Minibinder against Endonuclease III: design notes on an arginine-rich site

Arg207 of the target sits in a loop beside Arg208, and the two put a concentrated patch of positive charge at one edge of the binding site. The target is Endonuclease III from an Anaerolineales bacterium, a member of a family of DNA repair enzymes that remove damaged bases. More arginines, Arg61, Arg93, Arg99 and Arg160, are spread across the rest of the site. Between them lie the aromatic rings of Phe97 and Tyr98 and a polar loop around Gln57, Ser58 and Thr59.

The binder is a 63-residue helical minibinder. In the starting design its second helix ran along Arg61, His157 and Asn201, its third faced Arg93 to Arg99, and its fourth reached from Gln57 to the Arg207 patch. Nothing here was measured in the laboratory: the structures and the binding outcomes are all computed predictions. Each design below was compared with the parent, meaning the best design so far.

Target sequence: MVLQENQTEIELSNEANQRDSVMELLRLLQEQHPDARCQLEYDNPLQLMIAAILTAQSTERKVNQITPLLFSRYETAAEFAAASRQDLEKLIRPTGFYRQKARYIQGACEILLEEHDGEVPRHMDALLKLPGISRKIANIILAEAFEQEEGIVVDTHVMRVAQRLGLTEQRHPKQIELDLMESFPRQNWSEAAYLLSFHGNRVCYNRRPNCTRCPLNDICPASQG

Starting binder sequence: MTLMEMMLKAVRESEEKYNEDDYQELFNDIILETGQEDEFESSGITQEEFIERLEKELDELER

Co-folded model of the target and the binder:
């Protein structure tokens, strides 16, 4: 019985150490990046959906500069769908790729009217049918507007930081997401995504990462000093 | 000047270090200022691929 008790204690200790290690990682990142959260400004799920479409190949900072005027002009899915394409394009142009984004916004709003009573659906399958809504954008909507944790958003920052920290050996975003979902408790999935993303953007650069300022420097297998 | 040359010039003349989001914003600002949105979108190159090329060019210039 002693051997069995020791093996059980070892197994529990290993799980506790892994859980403690992951939670310590999150704590250190939160201290470094206390503002790591969705930075998009929105009043409702429709505004969040539109802002998220606009963020593609842009930044939340740039999108927030234009959405106050955009959302003062158009409030409902019906208003967006009926908007002049040219007027919409002009308003969103600073976010880049504005012709495609305008098509996506109006096409998504038309489907909301036809199939969802003008409301943003709360299900991944329905969101993925909307033009311009990737799994990344759908997870942002589900987590932010509906408090549903369905996955971990893997952008280029998350991918780089997770690989450098040894949280994954995978190279494809889908496999990286799966590894991260195993590592972090479900309630922390959105938090982990934002913390890793902000860290990659601010500290763990693609070129010449700032390891001397990194709170994870002492434990990072990829540390450059 | 090509878009890549404009990006390289802007980054190299800055005393500030750029993070990845800064490249995206700089790219979008230059595209907007030069009116090259349609030309770039028809090129078949993604913004991400362009920025990867930019970073490689910067590394080569810094050797």
């Amino acid at each position: 019985m002693v051997l069995q008790e020791n093996q059980t204690e070892i197994e529990l200790s290993n799980e506790a150490n892994q859980r403690d290690s992951v939670m310590e990682l999150l704590r250190l990142l939160q201290e470094q990046h206390p503002d790591a959260r969705c930075q998009l400004e929105y009043d409702n799920p429709l505004q969040l959906m539109i802002a998220a479409i606009l963020t593609a190949q842009s930044t939340e900072r740039k999108v927030n500069q234009i959405t106050p005027l955009l959302f003062s002009r158009y409030e409902t899915a019906a208003e967006f769908a009926a908007a002049s394409r040219q007027d919409l394009e002009k308003l969103i142009r600073p976010t880049g790729f504005y012709r495609q984004k305008a098509r996506y916004i109006q096409g998504a709003c038309e489907i909301l009217l036809e199939e969802h009573d003008g409301e943003v659906p709360r299900h991944m399958d329905a969101l993925l049918k909307l033009p311009g809504i990737s799994r990344k954008i759908a997870n942002i909507i589900l987590a932010e507007a509906f408090e549903q944790e369905e996955g971990i958003v893997v952008d280029t920052h998350v991918m780089r930081v997770a690989q450098r920290l040894g949280l994954t050996e995978q190279r494809h975003p889908k496999q990286i997401e799966l590894d991260l979902m195993e590592s972090f408790p479900r309630q922390n999935w959105s938090e982990a995504a934002y913390l890793l993303s902000f860290h990659g953007n601010r500290v763990c650069y693609n070129r010449r990462p700032n390891c001397t300022r990194c709170p994870l420097n002492d434990i990072c297998p990829a540390s450059q000093g | 000047m090509t878009l890549m040359e404009m990006m390289l010039k802007a980054v190299r003349e800055s005393e500030e270090k750029y993070n990845e989001d800064d490249y995206q914003e700089l790219f979008n600002d230059i595209i907007l200022e030069t009116g090259q949105e349609d030309e770039f979108e028809s090129s078949g190159i993604t913004q991400e691929e362009f920025i990867e090329r930019l970073e490689k060019e910067l590394d080569e210039l810094e050797r």

The first design combined two swaps, Asn28 to Ser in helix 2 and Glu41 to Tyr in helix 3. Asn28 had used its side chain to hydrogen-bond the backbone of the target's Gln57, and Glu41 had rested against Phe97. With both introduced, the predicted verdict for binding was impairment, so the parent stayed. The model gave no reliable placement for either new residue, so the contacts do not say which swap did the harm.

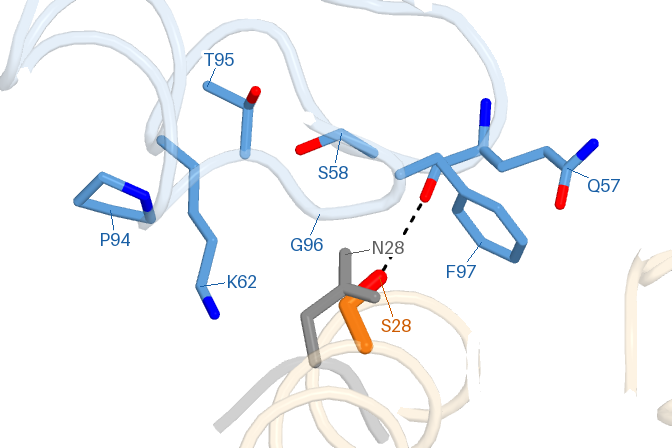
Asn28 to Ser, with the target's Gln57, Ser58, Lys62, Pro94, Thr95, Gly96 and Phe97. Each close-up shows one of several predicted models, with close polar atoms joined by dashes; a bond that most other predictions lack is treated as absent in the text.

The next design carried Gln47 to Phe, near the start of helix 4. Gln47 had hydrogen-bonded the backbone of the target's Gln57 and touched Phe97. With this swap applied, predicted binding stayed about flat, and the parent was kept. Phe47 found no lasting contact, while the binder's Gln24 moved in on Gln57 and Ser58. That new contact may have offset the loss.

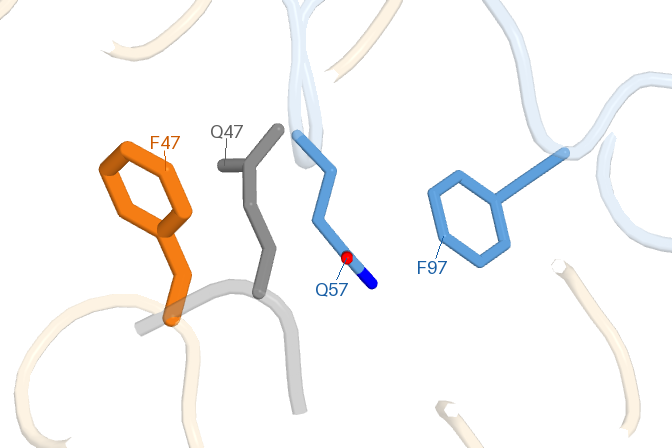
Gln47 to Phe, with the target's Gln57 and Phe97.

Glu20 to Asp and Gln47 to Ala came together in the following design. Glu20, in helix 2, had hydrogen-bonded His157 and formed a salt bridge with Arg160; Gln47 was still bound to Gln57. What followed for binding was a predicted enhancement, and this design became the parent. Asp20 kept all of its predecessor's contacts. Ala47 still met Gln57, now through its own backbone, and Gln24 again reached Gln57 and Ser58. The gain belongs to the pair, since neither swap was tested alone.

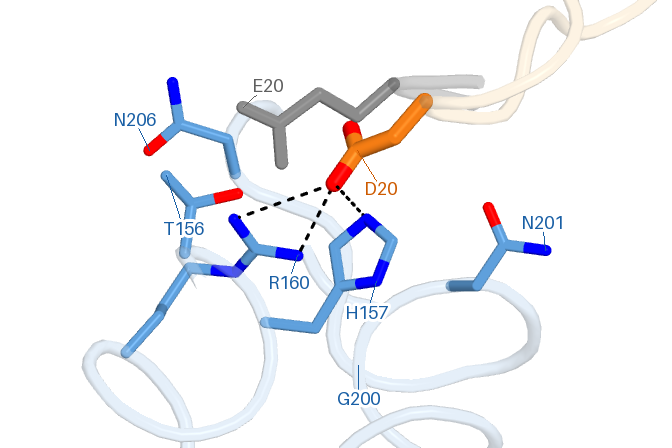
Glu20 to Asp, with the target's Thr156, His157, Arg160, Gly200, Asn201 and Asn206.

Glu25 to Gln and Glu55 to Leu were then tried on the new parent. Glu25 had bridged to Arg61 and hydrogen-bonded Thr59, while Glu55 had hydrogen-bonded Asn206 and lain along Arg207. Taking on both brought a predicted loss of binding, and the parent stood. Gln25 only grazed Thr59 and Lys62. Leu55 still covered Asn206 and Arg207 but without the hydrogen bond. Losing negative charge among these arginines probably hurt, though the share of each swap is unknown.

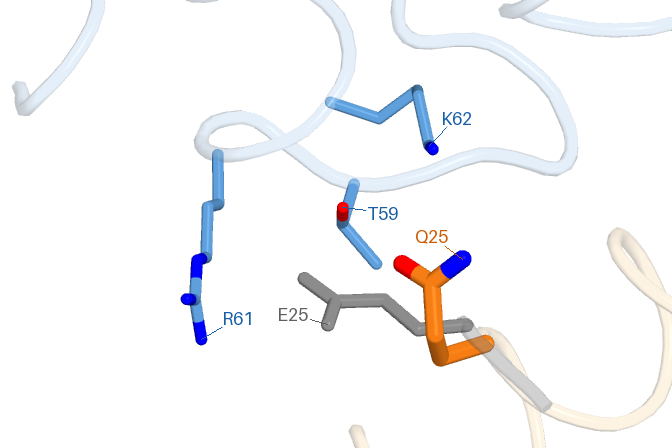
Glu25 to Gln, with the target's Thr59, Arg61 and Lys62.

Another design paired Asn28 to Asp with Glu37 to Asp. Asn28 was now hydrogen-bonding the target's Ser58, and Glu37, in helix 3, bridged to Arg93 and leaned on Tyr98. The binder's predicted grip was loosened, and the parent was kept. Yet both aspartates held the contacts of the residues they replaced, and Glu41 even gained a hydrogen bond to the backbone of Phe97. The contacts do not explain the loss.

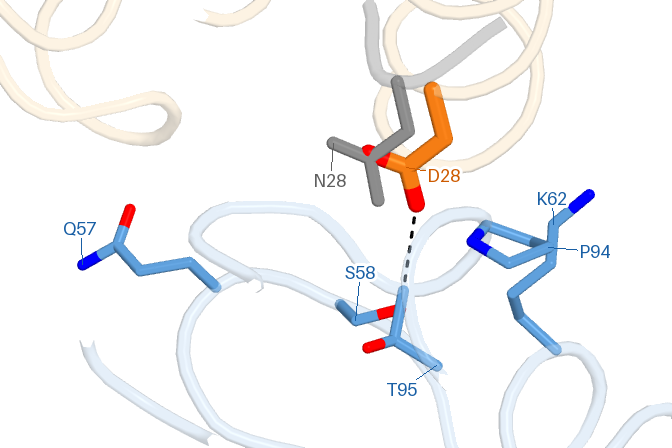
Asn28 to Asp, with the target's Gln57, Ser58, Lys62, Pro94 and Thr95.

Glu62 to Asp tested the far end of helix 4, where Glu62 made salt bridges with both Arg207 and Arg208. With the swap introduced, the predicted verdict was essentially no change, and the parent remained. Asp62 kept both bridges. It appears that either acid can serve here, as each carries the same charge.

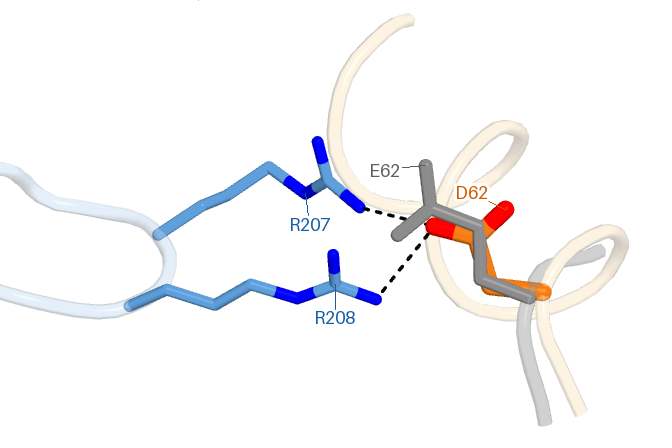
Glu62 to Asp, with the target's Arg207 and Arg208.

Asp21 to Gly addressed a residue in helix 2 that lay against Thr59 and Asn201 and hydrogen-bonded Asn201 through both side chain and backbone. With it applied, predicted binding went down, and the parent was retained. Gly21 made no lasting contact. Nearby, Asn19 came away from Asn201, and Asp20 lost its hold on His157. Glycine has no side chain to replace what was removed, which probably accounts for much of this.

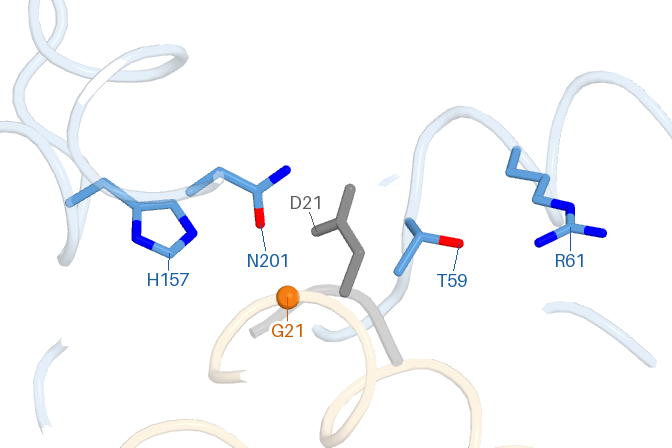
Asp21 to Gly, with the target's Thr59, Arg61, His157 and Asn201.

Gly35 to Ala and Leu58 to Gln were combined next. Gly35, in a loop, had made only slight contact with Arg93; Leu58, in helix 4, had covered part of Arg207. What followed was a large predicted impairment, and the parent was unchanged. Neither new residue could be placed with confidence. Gln58 is more polar than leucine and may cover Arg207 less well, but Ala35 cannot be cleared of blame.

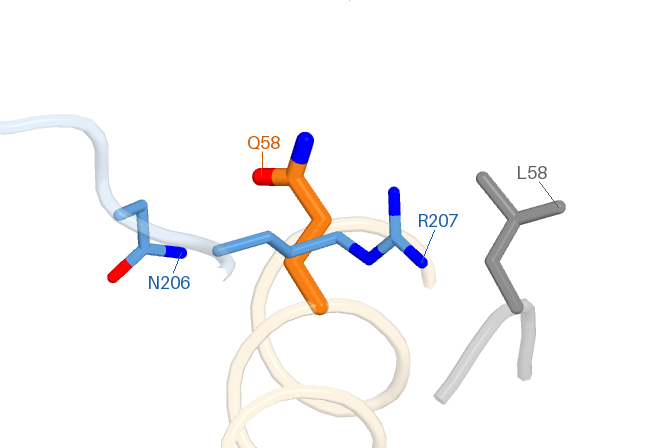
Leu58 to Gln, laid onto the earlier design's pose, with the target's Asn206 and Arg207.

Asp21 to Ser returned to the position beside Thr59 and Asn201, this time with a small polar side chain. The predicted result was again a loss of binding, and the parent stayed in place. Ser21 kept only a light touch on Asn201. Asn19 lost its contact there too, and the bridge from Glu37 to Arg93 disappeared, despite new contacts from Phe27 to Phe97 and Glu41 to Gln100. Serine is smaller than aspartate and uncharged, so it was probably a poor substitute.

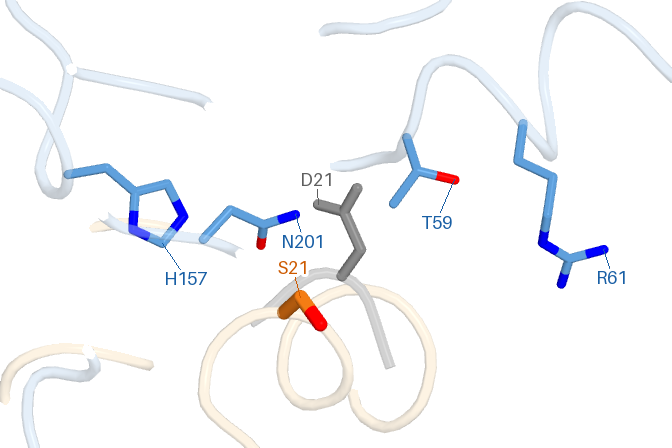
Asp21 to Ser, with the target's Thr59, Arg61, His157 and Asn201.

Glu37 to His put a different polar side chain between Arg93 and Tyr98, where glutamate had paired with the first and rested on the second. The binder's predicted grip was loosened, and the parent was kept. His37 still lay against Tyr98 and hydrogen-bonded the backbone of Arg93, but the salt bridge was gone. Histidine lacks the negative charge that suits an arginine, which is the likely reason.

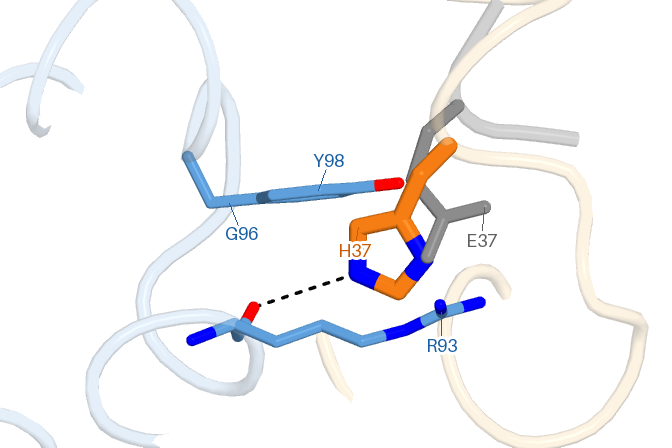
Glu37 to His, with the target's Arg93, Gly96 and Tyr98.

Phe40 to Tyr and Glu41 to Asp were made together in helix 3, where both original residues touched the target's Phe97. With the pair introduced, the predicted verdict was severe impairment, and the parent held. Tyr40 and Asp41 both still met Phe97, so the listed contacts give no reason for so large a drop.

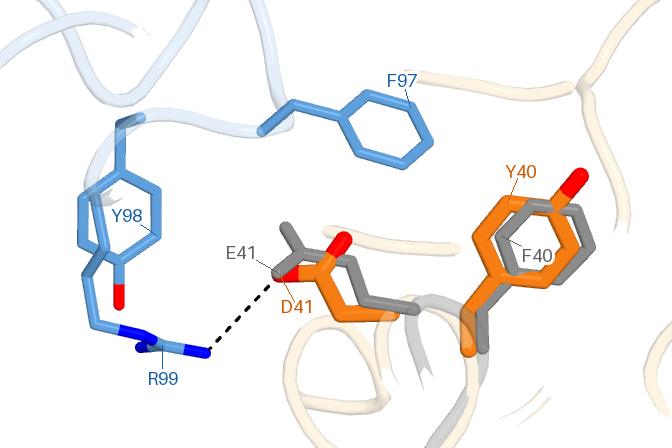
Phe40 to Tyr and Glu41 to Asp, with the target's Phe97, Tyr98 and Arg99.

Glu25 to Ile and Asp59 to Ser removed an acid from each of two helices. Glu25 had bridged to Arg61 and hydrogen-bonded Thr59; Asp59 had bridged to Arg207. With both applied, predicted binding went down sharply, and the parent remained. No dependable pose emerged for either residue. Losing two negative charges opposite arginines is a plausible cause, but the swaps were not separated.

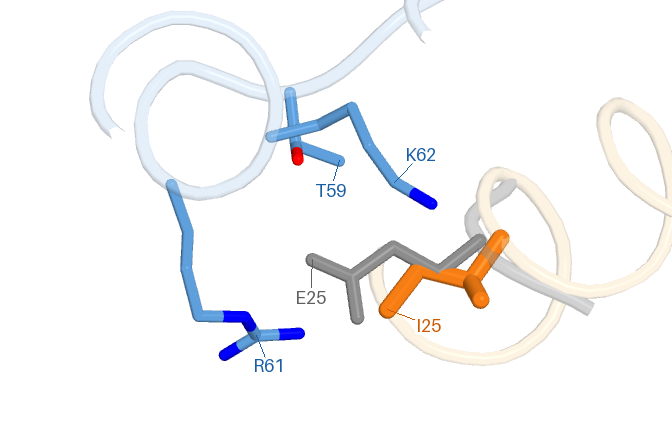
Glu25 to Ile, with the target's Thr59, Arg61 and Lys62.

Glu37 to Ser and Asp38 to Pro changed neighbors in helix 3. Glu37 had paired with Arg93 and touched Tyr98, and Asp38 had paired with Arg99. What followed was a large predicted impairment, leaving the parent as it was. Neither replacement was placed reliably. Both acids facing arginines were gone, which probably mattered, whatever the share of each.

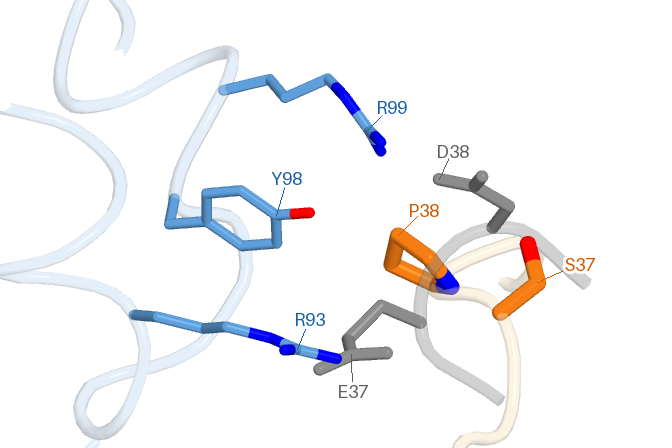
Glu37 to Ser and Asp38 to Pro, laid onto the earlier design's pose, with the target's Arg93, Tyr98 and Arg99.

Lys17 to Glu and Glu25 to Asp were combined next. Lys17, in the loop before helix 2, had lain against Tyr205, while Glu25 held Thr59 and Arg61. Taking on both brought a large predicted improvement, and this design became the parent. Glu17 kept the contact with Tyr205 and added a hydrogen bond. Asp25 preserved every contact of Glu25, and the backbone of Asp21 gained a hydrogen bond to Arg61. Trading a positive charge for a negative one probably suits this arginine-rich surface, though the gain belongs to the pair.

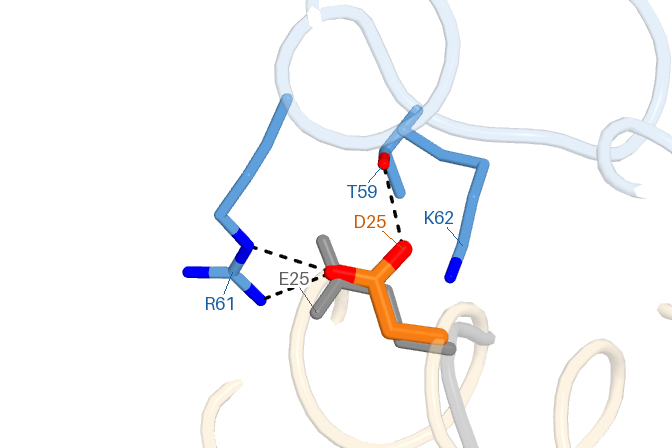
Glu25 to Asp, with the target's Thr59, Arg61 and Lys62.

Asp21 to Tyr and Asp38 to Glu were tried on this new parent. Asp21 touched Thr59 and Asn201, with backbone hydrogen bonds to Arg61 and Asn201; Asp38 bridged to Arg99. The binder's predicted grip was greatly loosened, and the parent stayed. Neither residue had a trustworthy position in the model. Tyrosine is much bulkier than aspartate and may not fit at 21, but the effect of Glu38 cannot be split off.

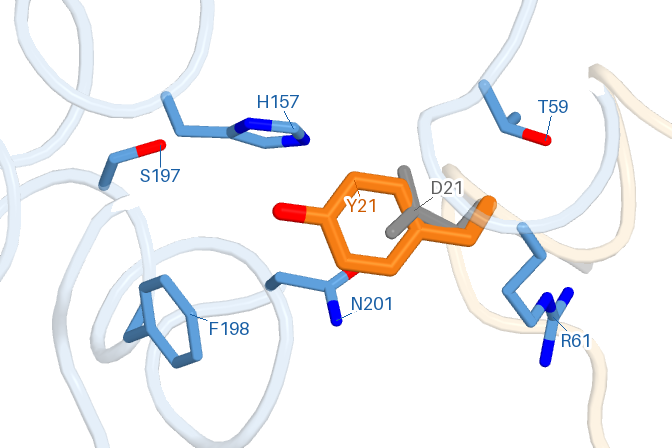
Asp21 to Tyr, with the target's Thr59, Arg61, His157, Ser197, Phe198 and Asn201.

Asp20 to Leu and Asp59 to Asn each replaced an acid with an uncharged residue. Asp20 had bound His157, Arg160 and Asn201, and Asp59 had bridged to Arg207. With both introduced, the predicted verdict was impairment, and the parent was retained. Leu20 kept only its packing against His157, and Asn59 had a hydrogen bond to Arg207 in place of the salt bridge. The lost charge pairs are the likely reason.

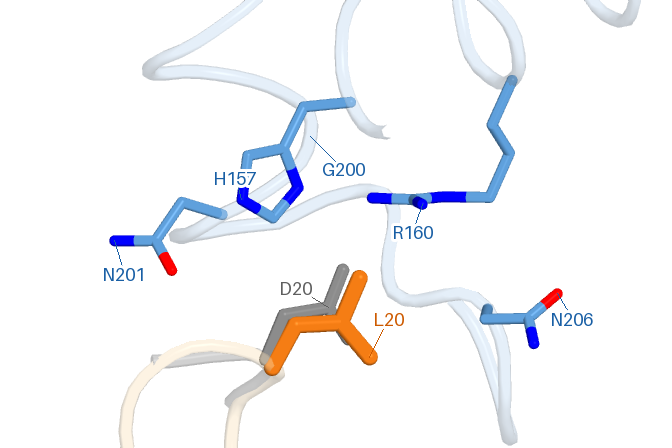
Asp20 to Leu, with the target's His157, Arg160, Gly200, Asn201 and Asn206.

Glu37 to Asp was now tested alone, at the position facing Arg93 and Tyr98. With it applied, predicted binding stayed about flat, and the parent was kept. Asp37 held both contacts, and Thr46 newly touched Gln57. Keeping the negative charge seems to be enough here. This casts suspicion on Asp28 in the earlier pair, though that pair was built on a different parent.

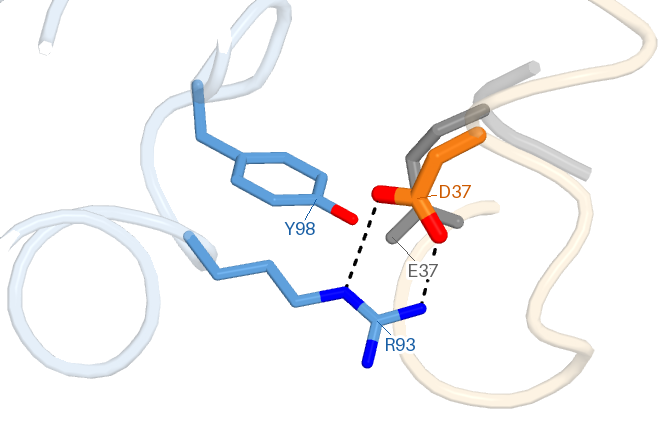
Glu37 to Asp, with the target's Arg93 and Tyr98.

Gln24 to Met changed a helix 2 residue that lay over Gln57, Ser58 and Thr59 and hydrogen-bonded the backbone of Gln57. What followed was a predicted enhancement, and the design was carried forward. Met24 covered the same three residues without that hydrogen bond. Glu48 came to rest on Gln57 but lost its hydrogen bond to Thr156, and Asn28 lost its own to Ser58. Methionine's greasier side chain may simply suit this packing role better.

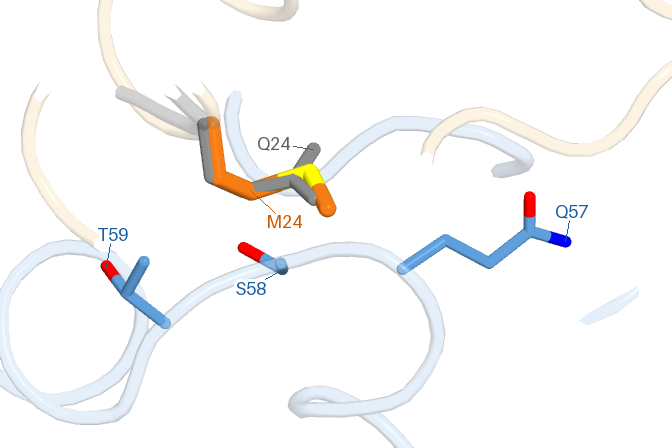
Gln24 to Met, with the target's Gln57, Ser58 and Thr59.

That last design was the best overall, and was predicted to bind far better than the starting one. It carries Glu17, Asp20, Met24, Asp25 and Ala47.

Final binder sequence: MTLMEMMLKAVRESEEEYNDDDYMDLFNDIILETGQEDEFESSGITAEEFIERLEKELDELER

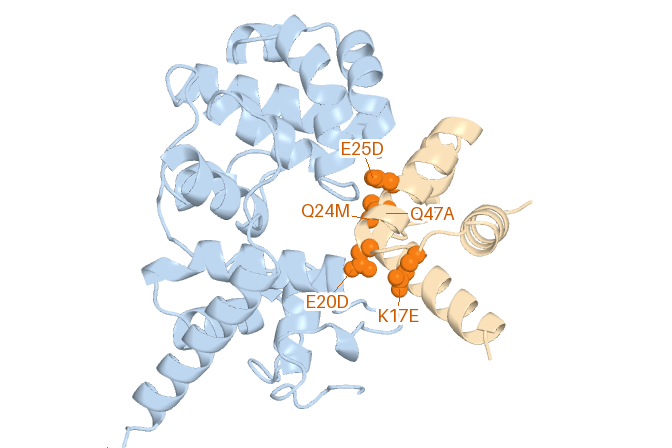
The whole final complex, target in pale blue and binder in pale orange, with the side chains that differ from the start as orange spheres.

Above all, the predictions favor a binder that meets this target's arginines with acids. Asp25 faces Arg61, Asp20 faces Arg160, residue 37 faces Arg93, Asp38 faces Arg99, and Asp59 and Glu62 face the Arg207 patch. Aspartate and glutamate were interchangeable at 37 and 62 when tested alone, whereas histidine at 37 was a loss. Uncharged residues at 20, 25 and 59 appeared only in losing pairs, so the case there is strong but shared. Position 21 is best left as aspartate: glycine and serine each failed alone, and tyrosine failed in a pair.

Around Gln57 the needs differ. Position 24 favors a flexible hydrophobic side chain, and 47 can be a small alanine that binds through its backbone. Leu58 over Arg207 and Phe40 and Glu41 against Phe97 are best kept, though their replacements were tested only in pairs. The same caution covers Asn28. The predictions advise against giving up negative charge near the arginines, and against assuming that a preserved contact means preserved binding.